# Mutating a nanobody against TusD

The target is sulfurtransferase complex subunit TusD from the Alteromonas/Salinimonas group: MATYSVLVTTSPFDSSNARRAISFCTSAIELGDKIQQIFFYQAGVYHANALINPTNDEYNPYFQWCEIHQSAATRLWVCVTAAAKRGIMSKHEAAIAEKTQHNVVFPFEQVGLGEFFTELHQCDRLVQF

The starting nanobody, numbered sequentially along its chain, is: DVQLVESGGGLVQPGGSLRLSCAASGFTVNEYIMGWFRQAPGKEREFIGAILRGVDLTWYAYSEKGRFTISRDNSKNTLYLQMNSLRPEDTAVYYCAAARSDSVKPEAFGYWGQGTLVTVSS

Predicted structure:
């Protein structure tokens, strides 16, 4: 059994990277490996936007991440500072910033780079998308 | 035909600063996990810190506690180590290295430079 950290730095719709990341995580879990964390950073923070609404009902990266969490309790962690800078905020973070709107809900959680590195150093491998 | 060439070593007084460079040829530093190591006389090679590929995220051995900073200049295909508040115990040959794989563990580093000597002495 291998353990992975997955770092996602690309947006959900501007390349094949979202599909590749989801396929990797799904396959790794199916093979009996563990995804210790999926960490969304830079443009990757947009994956956590609950308001994502593709015009096609066949593929929705947001719902695919939620299914991965539901099936394996996989952590969906969003860098709090990178996300806030890009308008991606939980209710808690929005309140701190004195805003009334938010767009991050469970199972996505906002955490810092400290949490990322703590979990990373306990993993066998890092995969980046 | 991969090469890593360290430079910038020399004699420096305690409390001083020094910036080491690692110029790469035959590959792109931004595509690898890159790290710095050092080896003092009679000691084993020691991990200093590393930087992830494609993003400016760094981590350091606990013992360094903020004195050293790793950076990368993609336009020059060069990795840097900024060393501040130098002490005599920092005297060592300093090596840059590239990881062979997507592991962040020190044993994953397998492409090495020849090293540059740093001597901290009054």
């Amino acid at each position: 059994m291998a353990t992975y950290s997955v770092l996602v730095t690309t947006s959900p719709f501007d390349s094949s990277n979202a599909r590749r990341a989801i396929s990797f995580c799904t396959s790794a879990i199916e093979l009996g490996d563990k995804i210790q964390q999926i960490f969304f950073y830079q443009a990757g923070v947009y994956h956590a936007n609950a308001l994502i609404n593709p015009t096609n009902d066949e593929y929705n990266p947001y719902f695919q991440w939620c299914e991965i969490h539901q099936s394996a309790a996989t952590r969906l962690w969003v860098c709090v500072t990178a996300a806030a800078k890009r308008g991606i905020m939980s209710k808690h973070e929005a309140a701190i910033a004195e805003k009334t709107q938010h767009n991050v809900v469970f199972p996505f959680e906002q955490v810092g780079l400290g949490e990322f590195f703590t979990e990373l150093h306990q993993c066998d491998r890092l995969v980046q998308f | 035909d991969v090469q890593l060439v360290e430079s910038g070593g020399g004699l420096v007084q305690p409390g001083g600063s020094l910036r080491l460079s690692c110029a790469a040829s035959g590959f792109t530093v931004n595509e690898y996990i890159m790290g710095w190591f050092r080896q003092a006389p009679g000691k084993e090679r020691e991990f200093i810190g590393a930087i992830l590929r494609g993003v400016d995220l760094t981590w350091y051995a606990y013992s360094e506690k903020g004195r050293f900073t790793i950076s990368r200049d993609n336009s020059k295909n060069t990795l840097y180590l900024q060393m501040n508040s130098l002490r005599p115990e920092d005297t060592a040959v300093y090596y840059c290295a590239a990881a062979r794989s997507d592991s962040v563990k020190p044993e994953a580093f397998g492409y090495w430079g020849q090293g540059t000597l740093v001597t901290v002495s009054s």

All structures and outcomes here are computed predictions, not measurements.

## Design 1: R53L

The starting nanobody is our first parent. Its R53, in CDR2, rests against target Q128 and makes a backbone hydrogen bond to it. R53L — predicted call: far worse.

The model cannot place this variant on the target with confidence. Leucine still has the backbone atoms for that bond, so the side chain probably matters too, with a branched hydrocarbon ill suited to a polar neighbor.

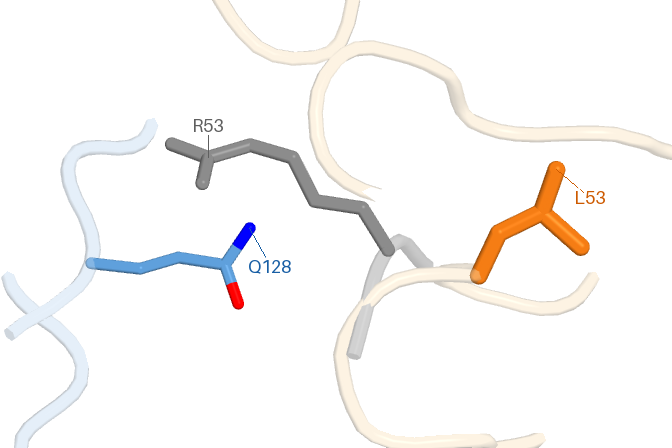
R53L beside target Q128, with the old side chain in gray, the new one in orange and the target in blue. The close-ups each come from a single predicted structure, whose polar contacts are dashed; the text follows the consensus of the predictions, so the two can differ.

## Design 2: L52I

Binder L52, also in CDR2, packs against target F116 and L126. With L52I, predicted association is disfavored relative to the parent.

Isoleucine keeps the contact with L126 but loses F116. The two isomers are similarly hydrophobic, so shape is the likely cause: branching nearer the backbone changes what a side chain can reach.

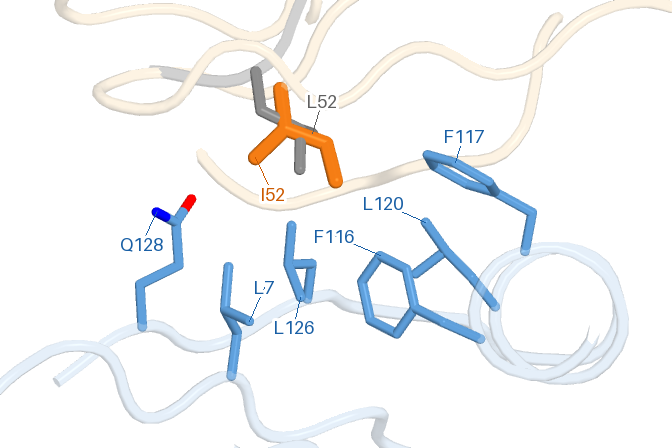
L52I among target L7, F116, F117, L120, L126 and Q128.

## Design 3: L52R

Arginine now replaces the binder leucine that lies against target F116 and L126. As a variant of the parent, L52R is predicted to be a much weaker binder.

No reliable pose emerges. A plausible reason is the cost of stripping water from a charged group to put it among hydrophobic residues.

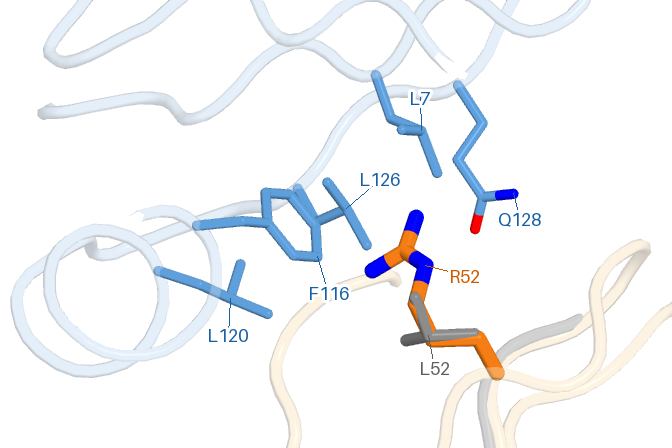
L52R laid onto the parent's pose, with target L7, F116, L120, L126 and Q128.

## Design 4: T58S

Binder T58, in CDR2, only grazes target F117. Introducing T58S leaves the predicted affinity about the same.

Serine makes the same faint contact, suggesting that threonine's methyl group contributes little. The parent keeps T58.

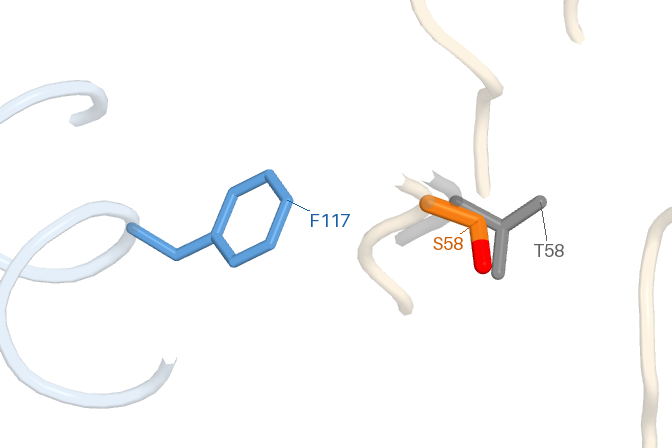
T58S beside target F117.

## Design 5: R53N

This mutation puts a short, neutral amide in place of binder R53, which has both packing and a backbone hydrogen bond with target Q128. R53N — predicted call: worse.

Asparagine preserves the backbone bond and adds a hydrogen bond to Q128, but the packing disappears. Polarity may explain why it fares less badly than leucine, while arginine's long side chain seems worth more than the extra bond.

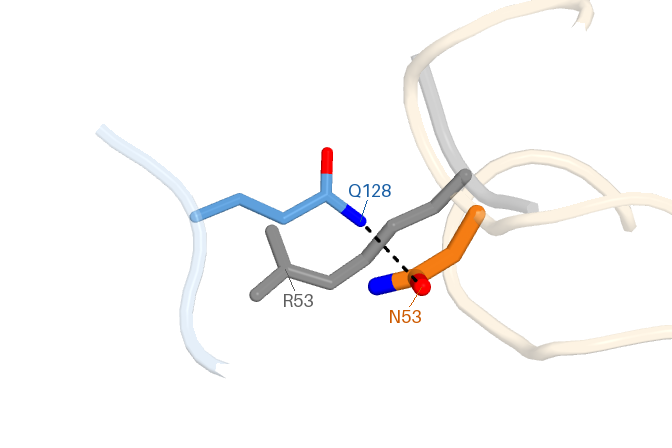
R53N beside target Q128.

## Design 6: L52F

Here an aromatic ring replaces binder L52, the partner of target F116 and L126. For the binder carrying L52F, modelled association is strongly disfavored relative to the parent.

The binding pose is too uncertain to read contacts from. Phenylalanine is hydrophobic, but its larger, rigid ring may not fit the space that leucine fills.

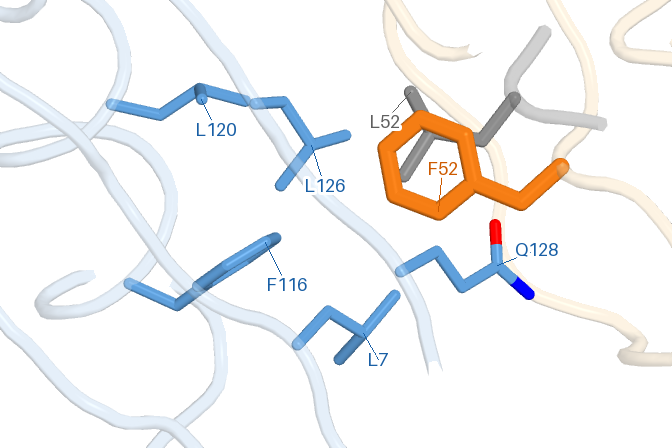
L52F among target L7, F116, L120, L126 and Q128.

## Design 7: L52Q

Glutamine brings a flexible, uncharged side chain to where binder L52 meets target F116 and L126. The L52Q variant is expected to bind far more weakly than the parent.

Again the model finds no dependable pose. The amide probably lacks hydrogen-bond partners on this oily patch, which appears to need both leucine's shape and its nonpolar character.

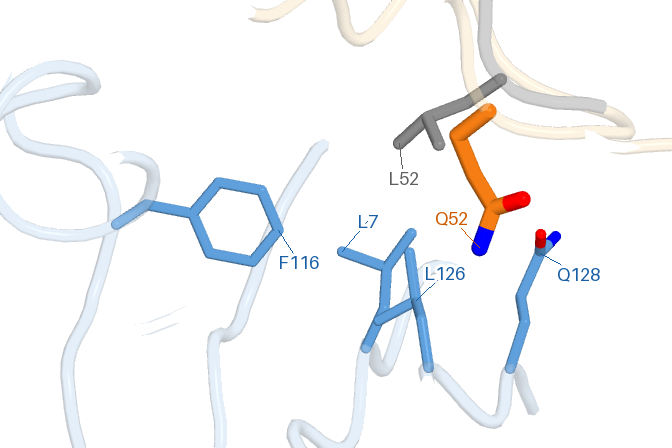
L52Q among target L7, F116, L126 and Q128.

## Design 8: W59D

Binder W59, in CDR2, lays its large ring against target F117 and H121. Introducing W59D increases the predicted affinity.

Aspartate still touches both residues and adds a hydrogen bond to H121. Elsewhere, binder V55 gains packing against target Y41. A carboxylate is a good acceptor for a histidine NH, and removing bulk may also let the loop settle differently. This design becomes the parent.

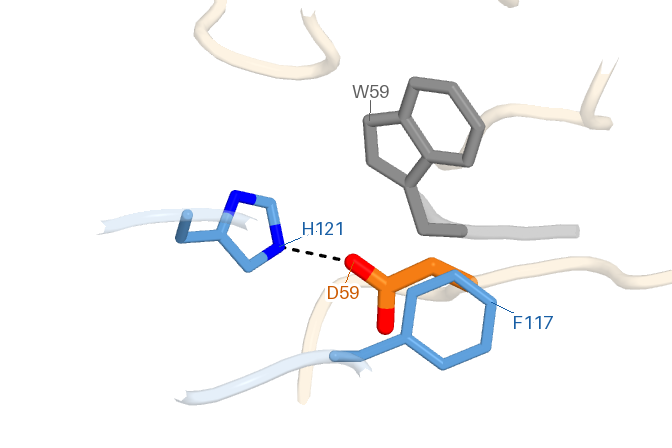
W59D beside target F117 and H121.

## Design 9: K105G

Binder K105, in CDR3, forms a salt bridge with target D124 in the starting design, though in the current parent it only brushes target H121, C123 and D124. K105G — predicted call: far worse.

Glycine makes no lasting target contact. Losing such light contacts hardly explains so large a drop. Lost attraction to the acidic D124, or a more flexible CDR3, could contribute.

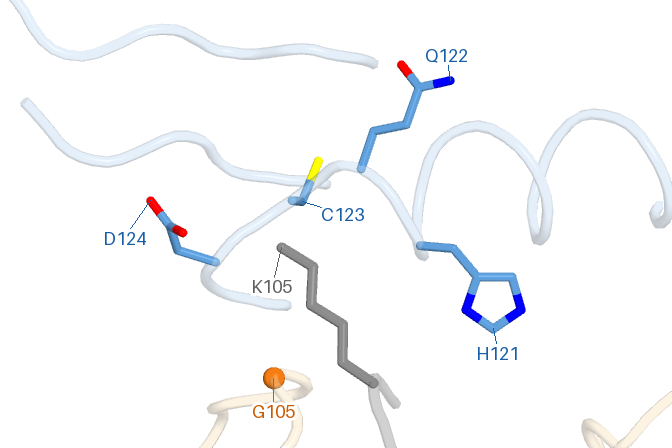
K105G near target H121, Q122, C123 and D124.

## Design 10: E107S

Binder E107, farther along CDR3, has no persistent contact with TusD. With E107S, computed association is on par with the parent.

Serine does not engage the target either, so the charge here probably matters little to the interface. The mutation is not carried forward.

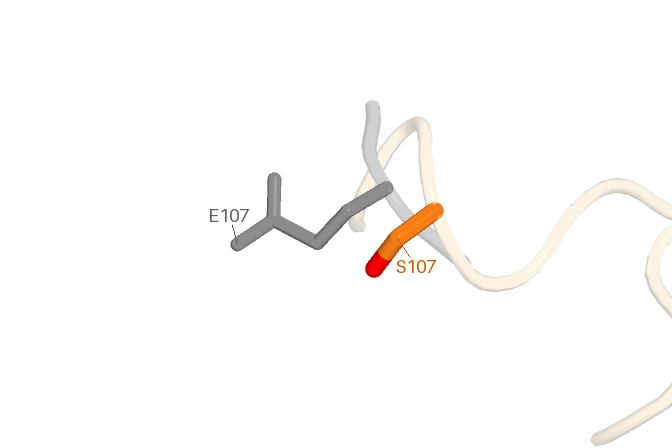
E107S, with no target residue close enough to draw.

## Design 11: D59F

Binder D59 touches target F117 and H121 and hydrogen-bonds to the histidine. As a variant of the parent, D59F is predicted to be a much weaker binder.

Phenylalanine packs against both residues but cannot keep the hydrogen bond. Although the neighbors are aromatic, another ring seems a poor substitute for a compact polar partner.

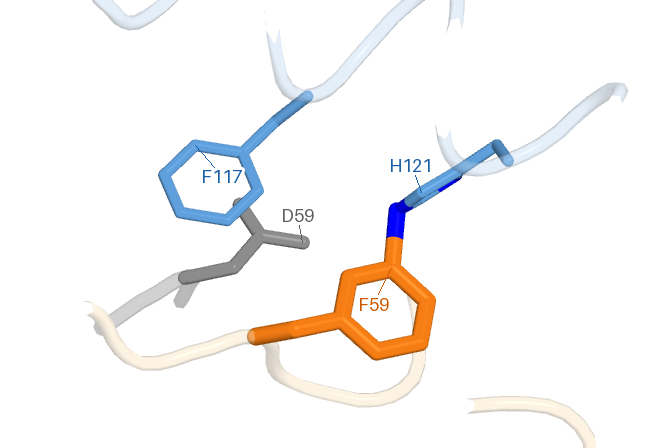
D59F beside target F117 and H121.

## Design 12: L57M

In the parent, CDR2 residue L57 sits against target L7, Y41 and L113. Introducing L57M raises the modelled affinity.

Methionine retains target L7 and Y41, gives up L113, and gains F39, F116 and F117. Its longer, unbranched side chain probably adapts better to this hydrophobic surface, spanning both strand and helix residues. L57M joins W59D in the parent.

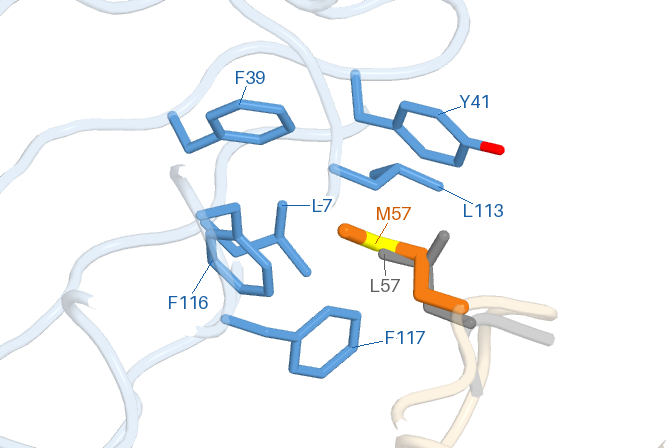
L57M among target L7, F39, Y41, L113, F116 and F117.

## Design 13: D102Y

Binder D102, in CDR3, packs against L126 on a target strand, and their backbones share a hydrogen bond. D102Y — predicted call: far worse.

Tyrosine contacts target L120, H121 and L126 and hydrogen-bonds to H121, but the backbone pairing is gone. Binder V104 also loses its packing against target L120, and binder K105 loses the salt bridge it makes to target D124 in this parent. The ring likely displaces CDR3, which shows why new contacts must be weighed against losses along the whole loop.

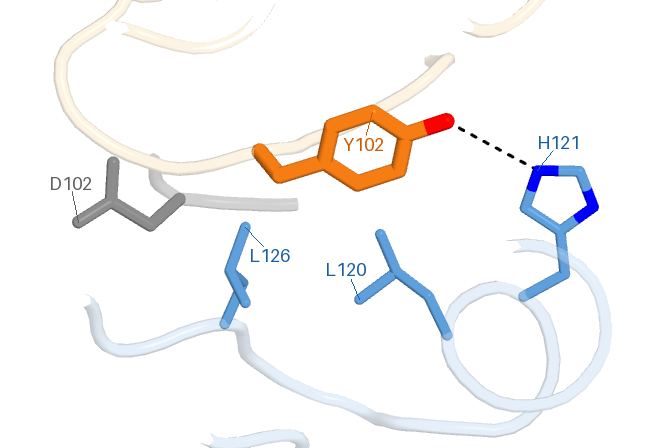
D102Y beside target L120, H121 and L126.

## Design 14: A50V

Binder A50, at the start of CDR2, makes no consistent contact with the target. For the binder carrying A50V, predicted association is favored over the parent.

Valine just reaches target F117. It may fill a small gap or support neighboring binder side chains, but so light a contact does not fully explain the gain. The parent now carries A50V/L57M/W59D.

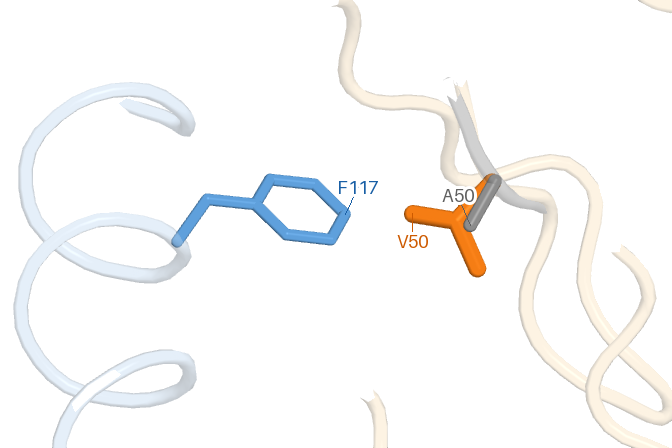
A50V beside target F117.

## Design 15: K105R

Binder K105 forms a salt bridge with D124 in a target loop. The K105R variant is predicted to bind about as well as the parent.

Arginine maintains the bridge and adds hydrogen bonds to the backbone of target Q122 and C123. Taken with the glycine result, this suggests that a long, positive side chain is what counts, while the extra bonds may merely replace bonds to water. The parent keeps lysine.

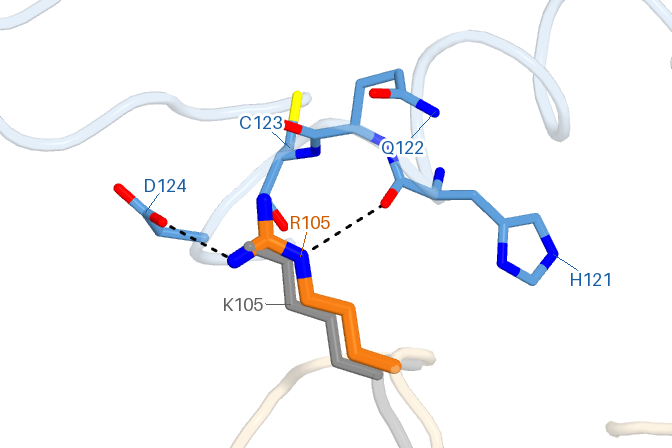
K105R near target H121, Q122, C123 and D124.

## Design 16: D59S

In the current parent, D59 leans on target F117 and hydrogen-bonds to target H121. Introducing D59S decreases the expected affinity.

Serine keeps the F117 contact without the hydrogen bond. Being small and polar is apparently not enough, since serine has neither aspartate's reach nor its charge.

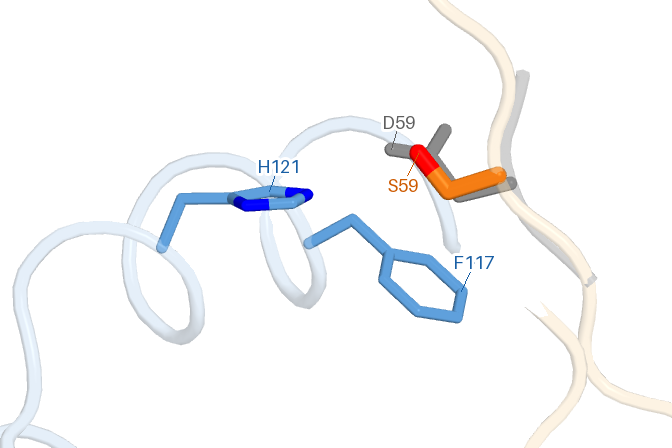
D59S beside target F117 and H121.

## Design 17: V55H

Binder V55, in CDR2, makes only glancing contact with target L7, Q42 and Q128. V55H — predicted call: worse.

Histidine packs against target T9 and hydrogen-bonds to target Q42 and Q128, so the contacts alone do not account for the decline. Removing water from the ring, or making room for it, may cost more than the new interactions return.

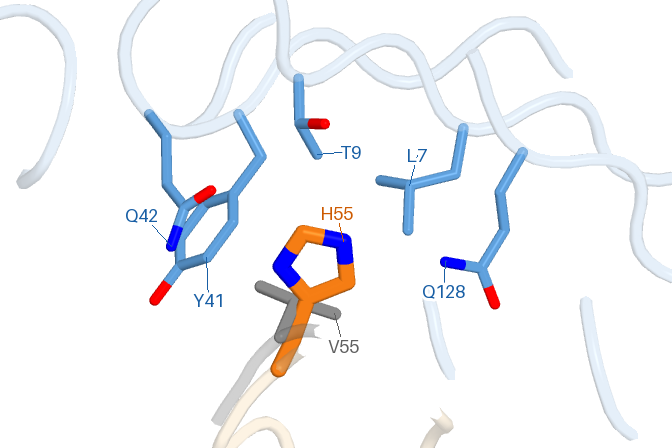
V55H among target L7, T9, Y41, Q42 and Q128.

## Design 18: D59Y

Tyrosine offers a ring and a hydroxyl in place of binder D59, which touches target F117 and hydrogen-bonds to target H121. With D59Y, modelled association is strongly disfavored relative to the parent.

The ring packs against both residues, but the hydroxyl does not restore the bond. Tyrosine and phenylalanine each cost more than serine, suggesting that their shape adds a penalty to the lost bond. The parent keeps D59.

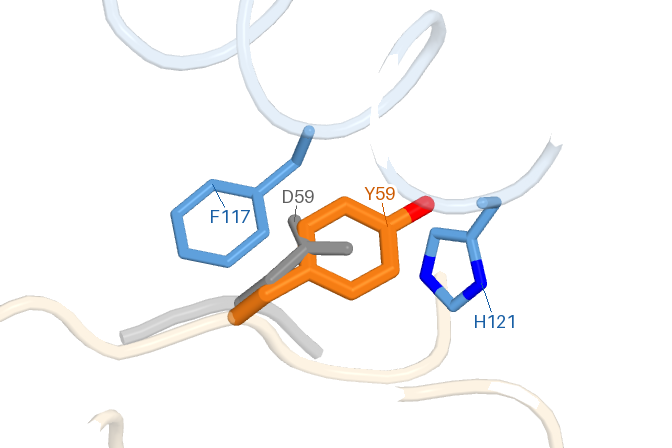
D59Y beside target F117 and H121.

## The resulting nanobody: A50V/L57M/W59D

The best design overall carries A50V/L57M/W59D: DVQLVESGGGLVQPGGSLRLSCAASGFTVNEYIMGWFRQAPGKEREFIGVILRGVDMTDYAYSEKGRFTISRDNSKNTLYLQMNSLRPEDTAVYYCAAARSDSVKPEAFGYWGQGTLVTVSS

It is predicted to bind far better than the starting nanobody, and its interface is modelled with confidence. All three mutations lie in CDR2, and each new side chain touches target F117, valine only lightly.

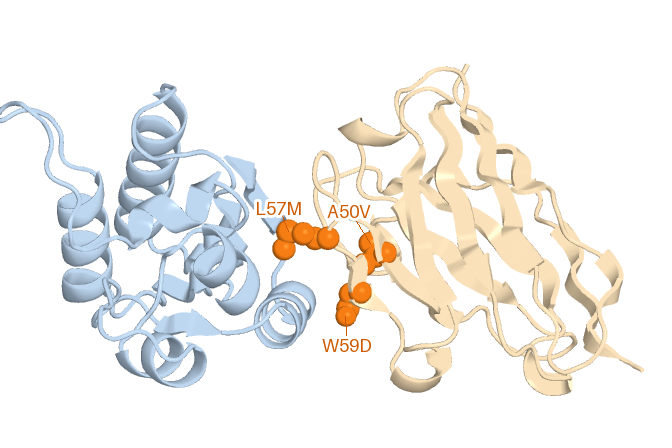
The whole final complex, with TusD in pale blue, the nanobody in pale orange and the A50V/L57M/W59D side chains as orange spheres.

## What TusD wants from a binder

The predictions favor well-fitted hydrophobic side chains in CDR2. Leucine at binder position 52 covers target F116, F117 and L126, flexible methionine at 57 spans target L7, F39, Y41, F116 and F117, and valine is preferred to alanine at binder position 50. Nearby, binder V104 packs against target L120 and H121, and binder framework residue F47 also meets H121.

Around this patch, they favor specific polar partners: aspartate at binder position 59 for target H121, arginine at 53 for target Q128, and lysine or arginine at 105 for target D124. Binder D102 is best kept, with its backbone paired to target L126. Serine is tolerated at binder positions 58 and 107 but brings no predicted gain.

On the binder, the predictions argue against changing the shape or polarity of L52, shortening R53, or placing histidine at 55, an aromatic ring or serine at 59, tyrosine at 102 or glycine at 105. They favor new contacts that leave the existing hydrogen bonds and salt bridge intact, though added contacts alone do not guarantee a gain.